The target was a bacterial mRNA interferase, a type of toxin that cleaves RNA. Its binding site consisted of a protruding loop, the strands flanking it and a few nearby segments.

Target sequence: MKRGELWWASLPTPRGSEPGFRRPVVIVQSDMFTRSHIRTVIVAVVTTNVGLAEAPGNVMLTRGRNRLPKDSVINVSQVLTLDKSFLAGRVGHVSPRELAMLENGLRLVLAL

The binder was a nanobody with this starting sequence: QLQLQESGPGLVKPSETLSLTCTVSGGSIKNYYDSWGWIRQPPGKGLEWIGHIYYGDFARYNPSLENRVTISVDTSKNQFSLKLSSVTAADTAVYYCARGSFDEKTERISVYRGQGTLVTVSS

Residues are numbered sequentially along each chain, not by an antibody scheme. Every structure and outcome here was predicted by computer, and none was measured. Each variant was made from, and compared with, the best design so far, called the reference.

## Variant 1: Y55H

Y55, in CDR2, hydrogen-bonded through its backbone to target R22. Y55H was predicted to be affinity-reducing. No reliable pose emerged, and since histidine has the same backbone, the old contact did not explain the loss.

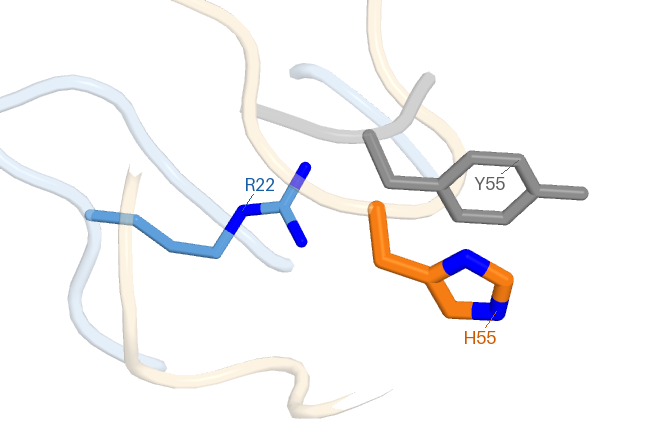
Y55H beside target R22, with the old side chain in gray, the new one in orange and the target in blue. Each close-up shows one of several predicted models, with close polar atoms joined by dashes; the text goes by what most predictions agree on, which may be fewer bonds.

## Variant 2: Y32G

Y32, in CDR1, rested against target W8 and bonded through its backbone to target R22. As a result of Y32G, much predicted affinity was lost. The binder could not be placed with confidence, perhaps because glycine removed aromatic packing and loosened the loop.

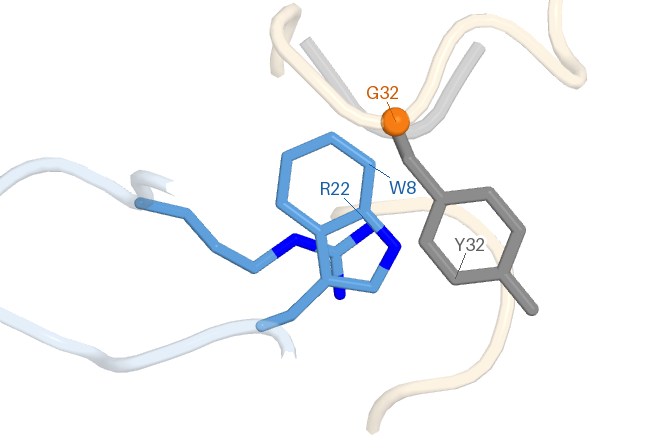
Y32G with target W8 and R22.

## Variant 3: I109P

I109, in CDR3, had no consistent contact with the target. The computed effect of I109P was strongly favorable for binding, and this variant became the reference.

The pose shifted, and the proline settled against target P14 and F21. Binder Y32 reached target P69, binder W49 met target S17, and binder S35 bonded to the backbone of target G20, while binder Y55 and R60 lost their hydrogen bonds. Proline's ring stacks well with aromatics and stiffens loops, and either property may have helped.

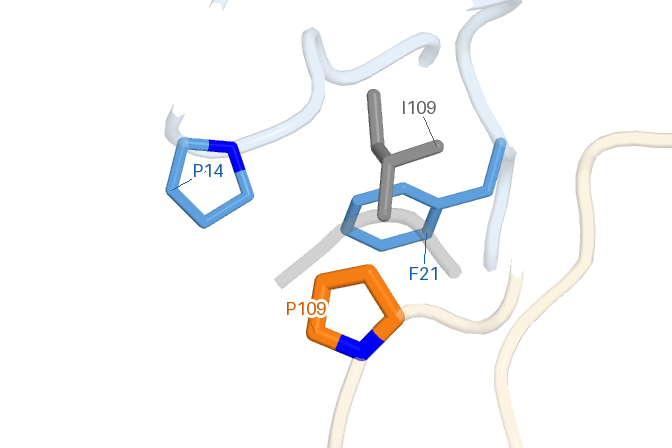
I109P with target P14 and F21, the old binder laid onto the new pose.

## Variant 4: D57G, A59T, E104D

In CDR2, D57 formed a salt bridge with target R22, and A59 had no steady partner. E104, in CDR3, paired with target R23 and engaged target T47, T48 and N49. This variant's modelled grip was tighter than before, so all three changes joined I109P in the reference.

G57 and T59 made no lasting contacts. D104 kept the salt bridge and bonds to both threonines but released target N49. Binder Y55 and R60 regained their hydrogen bonds, and binder F58 met target A88. Glycine may have let CDR2 settle, or the shorter acid may have fitted better; no change was tested alone.

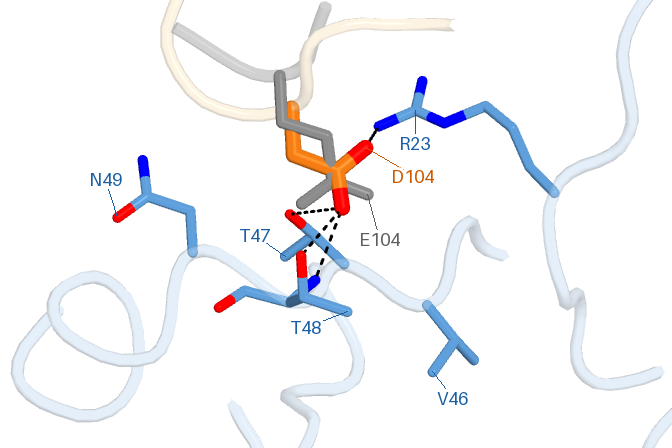
E104D with target R23, T47, T48 and N49.

## Variant 5: Y33D, R60L, F102Q

Y33, in CDR1, lay among target W8, P24, T48, P69 and K70. R60, in CDR2, bonded to target S10 and the backbone of target S85, while F102, in CDR3, touched target F21 and R23. With these changes, the complex was expected to form far less readily. Its pose was uncertain, plausibly because two aromatic rings and a hydrogen-bond donor disappeared together.

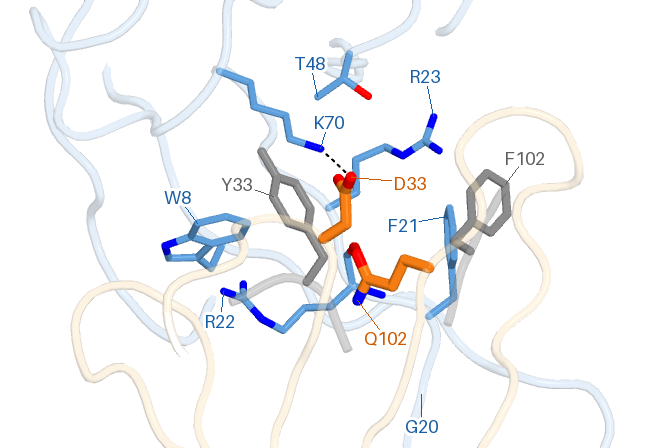
Y33D and F102Q with target W8, F21, R23, T48 and K70.

## Variant 6: Y33F, G100D, D104E

Y33 occupied the patch around target W8, G100 in CDR3 grazed target P19, G20 and F21, and D104 held target R23, T47 and T48. The prediction marked this set as strongly affinity-reducing. No dependable pose resulted. Aspartate at 100 might have crowded the target loop, though the other changes could share the blame.

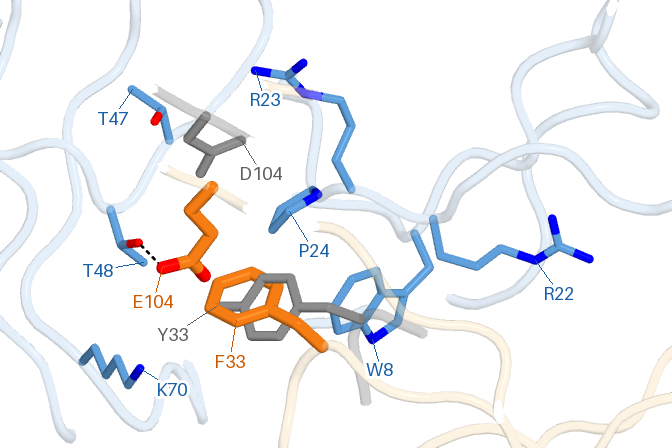
Y33F and D104E with target W8, R23, P24, T47 and T48.

## Variant 7: Y54I

Y54, in CDR2, lay against target F21 and R22 and bonded to target S10 and the backbone of target F21. With Y54I, a large share of computed affinity was lost. Isoleucine kept only the packing against target R22. Binder Y55 and R60 lost their hydrogen bonds, and new contacts from binder H52 and R60 did not compensate. The tyrosine probably organized this part of the interface.

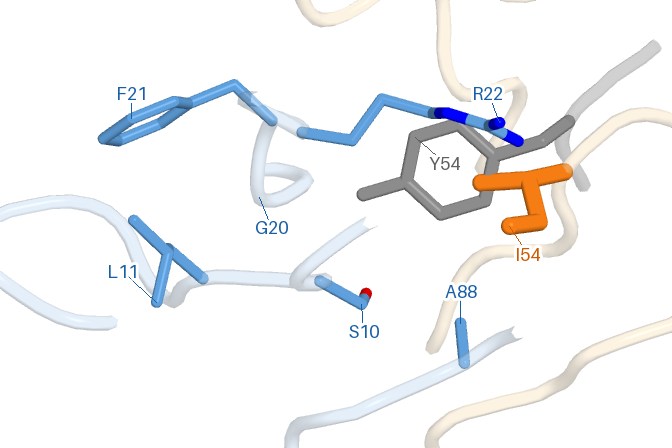
Y54I with target S10, F21 and R22.

## Variant 8: Y54F, R60H, D104N

Y54 and R60 both bonded to target S10, and D104 paired with target R23. The predicted effect was highly unfavorable for binding. F54 kept the packing without the hydrogen bonds, H60 held target S10 but not S85, and N104 traded the salt bridge for a hydrogen bond. Similar shapes apparently could not replace the original polar groups.

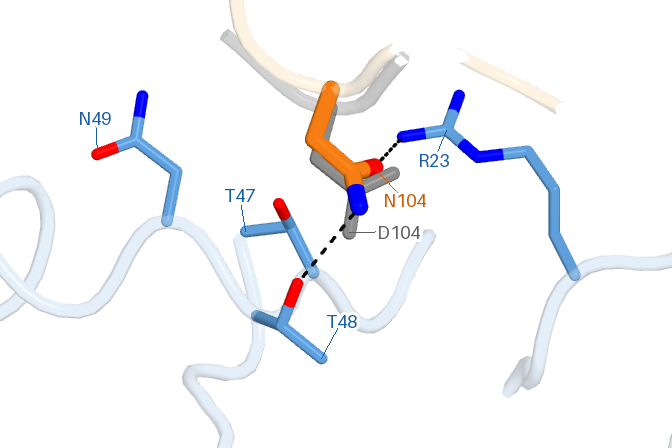
D104N with target R23, T47, T48 and N49.

## Variant 9: V111K

V111, in CDR3, leaned on target E18. The V111K variant's predicted grip was far looser than before. Lysine kept that contact and even added a salt bridge, but binder framework residue I39 lost touch with target E18, and binder R60 lost its hydrogen bonds. The longer side chain likely disturbed the fit more than the charge pair repaid.

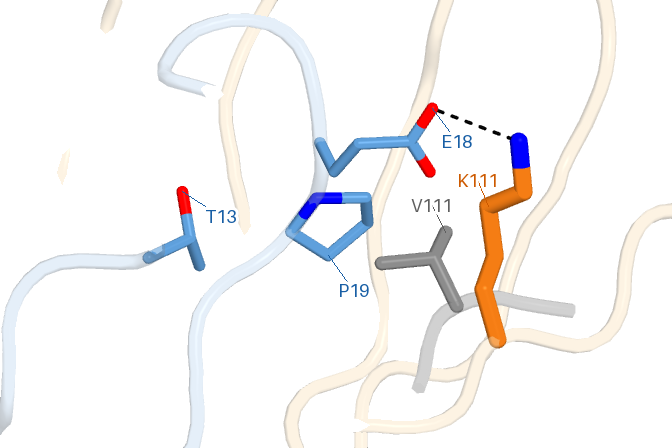
V111K with target T13, E18 and P19.

## Variant 10: Y55M, F58E, D104T

Y55 bonded to target R22, F58 in CDR2 covered target A88, and D104 held target R23, T47 and T48. After these changes, the modelled complex formed much less readily. M55 kept the backbone bond, and E58 bonded to target S10 as binder R60 let go of it. T104 only brushed the target. Losing the acid's network and the phenylalanine's packing probably contributed.

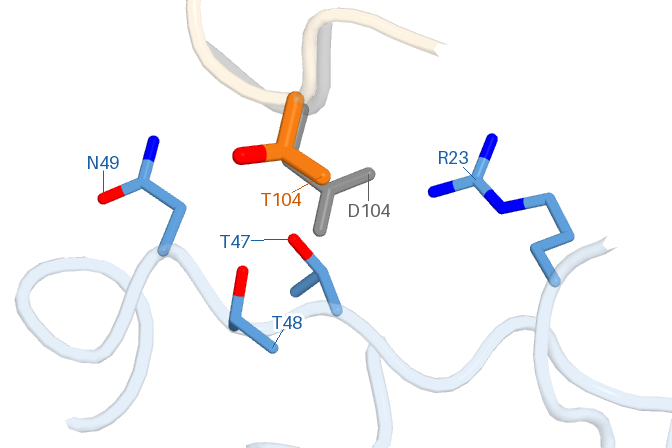
D104T with target R23, T47, T48 and N49.

## Variant 11: Y55H, S101E, D104E

Y55 bonded to target R22, S101 in CDR3 skimmed target G20 and F21, and D104 paired with target R23. The combination was computed to be sharply affinity-reducing. No trustworthy pose was available to explain it. Y55H had already hurt alone, and the glutamates may have added to the damage.

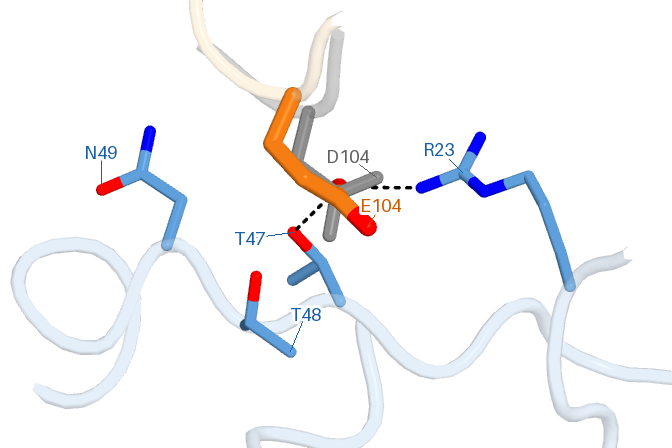
D104E with target R23, T47, T48 and N49.

## Variant 12: D104Y

D104 formed a salt bridge with target R23 and hydrogen bonds with target T47 and T48. As a result of D104Y, predicted affinity fell steeply. Tyrosine lay against target R23 and T47 but made none of those bonds. This single change suggested that the spot rewarded charge and hydrogen bonding over bulk.

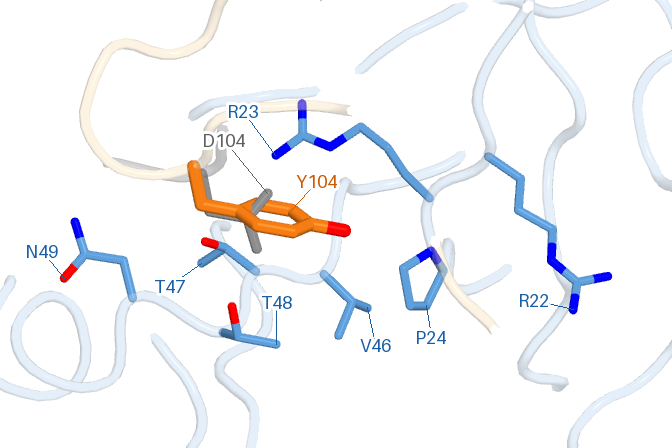
D104Y with target R23, T47, T48 and their neighbors.

## Variant 13: F58H, K105V, P109Y

F58 touched target A88, K105 in CDR3 grazed target N49, and P109 sat against target P14 and F21. The modelled effect was unfavorable for binding. H58 kept its partner, V105 packed against target N49, and Y109 reached target T13, E18, P19 and F21. However, binder D104 lost its salt bridge, and binder I39 and W49 lost some contact with the target loop. The large tyrosine may have nudged the binder out of position.

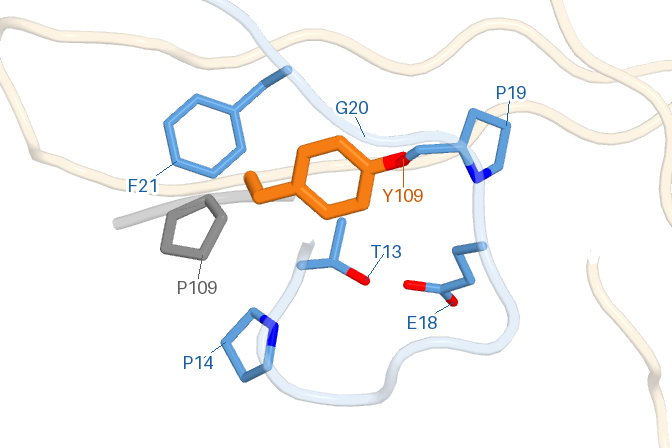
P109Y with target T13, P14, E18, P19 and F21.

## Variant 14: Y33F, Y55D, F102Y

Y33 filled the patch around target W8, Y55 bonded to target R22, and F102 touched target F21 and R23. This variant's computed grip was much looser than the reference's. F33 retained only target W8 and P69, and D55 scarcely reached target R22. Y102 added a bond to target R23, while binder E107 lost one to target Q78. The missing hydroxyl at 33 may have mattered, but it was not isolated.

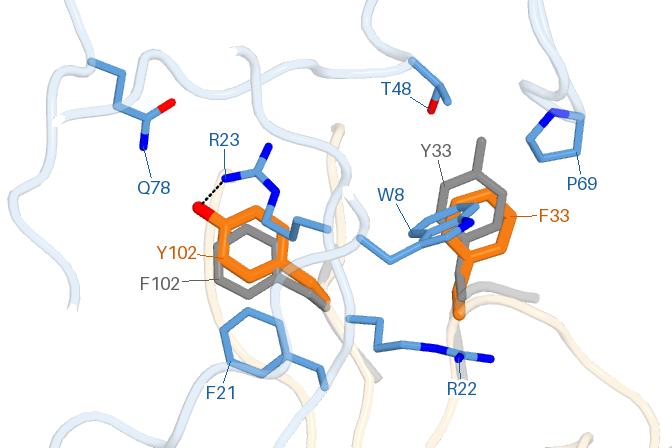
Y33F and F102Y with target W8, F21, R23, P69 and Q78.

## Variant 15: Y33E, S101N, D104N

Y33 spanned the patch from target W8 to K70, S101 skimmed the target loop, and D104 paired with target R23. With these changes, the complex was predicted to form far less readily. E33 packed only against target W8, adding a backbone bond to target R22. N101 stayed peripheral, and N104 held the target threonines but lost target R23. Reduced packing and the missing salt bridge were the likely costs.

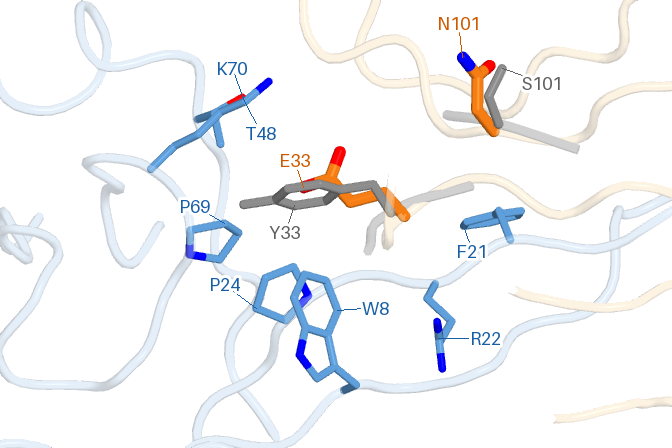
Y33E and S101N with target W8, F21, R22, P69 and K70.

## Variant 16: Y32R, F102S, E107H

Y32 rested on target W8 and P69, and F102 on target F21 and R23. E107, in CDR3, formed a salt bridge with target R23 and bonded to target Q78. The set was predicted to be severely affinity-reducing. The pose was unresolved, possibly because aromatic packing and a charge pair were removed at once.

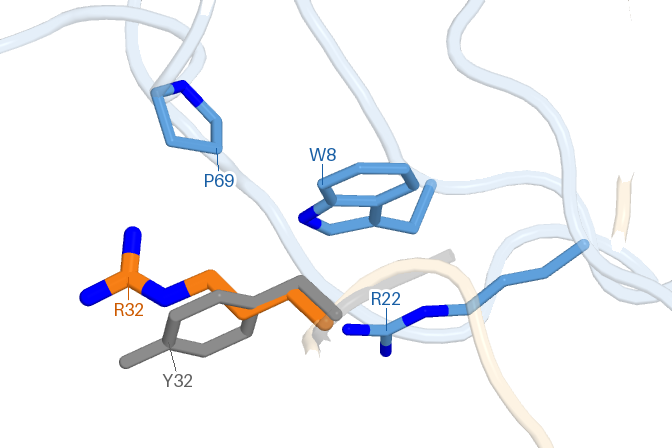
Y32R with target W8, R22 and P69.

## What the predictions favor

The best design was variant 4, carrying D57G, A59T, E104D and I109P. It had a confidently modelled interface and was predicted to bind far better than the start.

Final sequence: QLQLQESGPGLVKPSETLSLTCTVSGGSIKNYYDSWGWIRQPPGKGLEWIGHIYYGGFTRYNPSLENRVTISVDTSKNQFSLKLSSVTAADTAVYYCARGSFDDKTERPSVYRGQGTLVTVSS

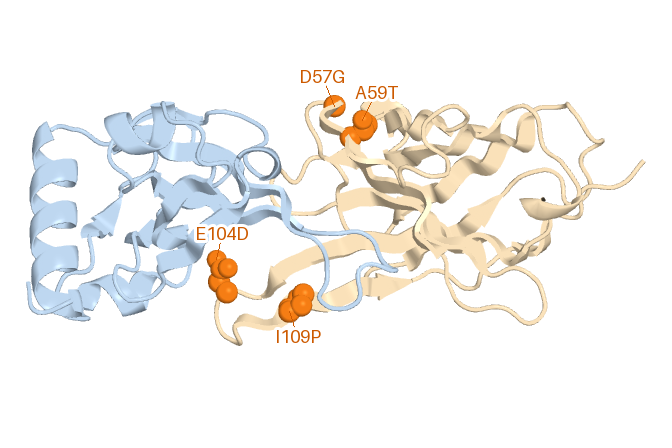
The final complex, with the target in pale blue, the binder in pale orange and the side chains that differ from the start as orange spheres.

The predictions favor a binder that fits closely around the target loop from P14 to F21, with proline at binder position 109 and a compact nonpolar residue such as valine at 111. They favor tyrosine at 32 against target W8, tyrosine at 54 for both packing and hydrogen bonds, and an acid at 104, aspartate in the best design, facing target R23, T47 and T48. Binder Y55 is also preferred to histidine, for unclear reasons. Binder Y33, R60, F102 and E107 appear worth keeping, although they were changed only in combinations.

The predictions disfavor stripping the interface's aromatic rings, neutralizing position 104, and putting bulky or charged side chains against the target loop, where a new contact can cost more in surrounding fit than it adds.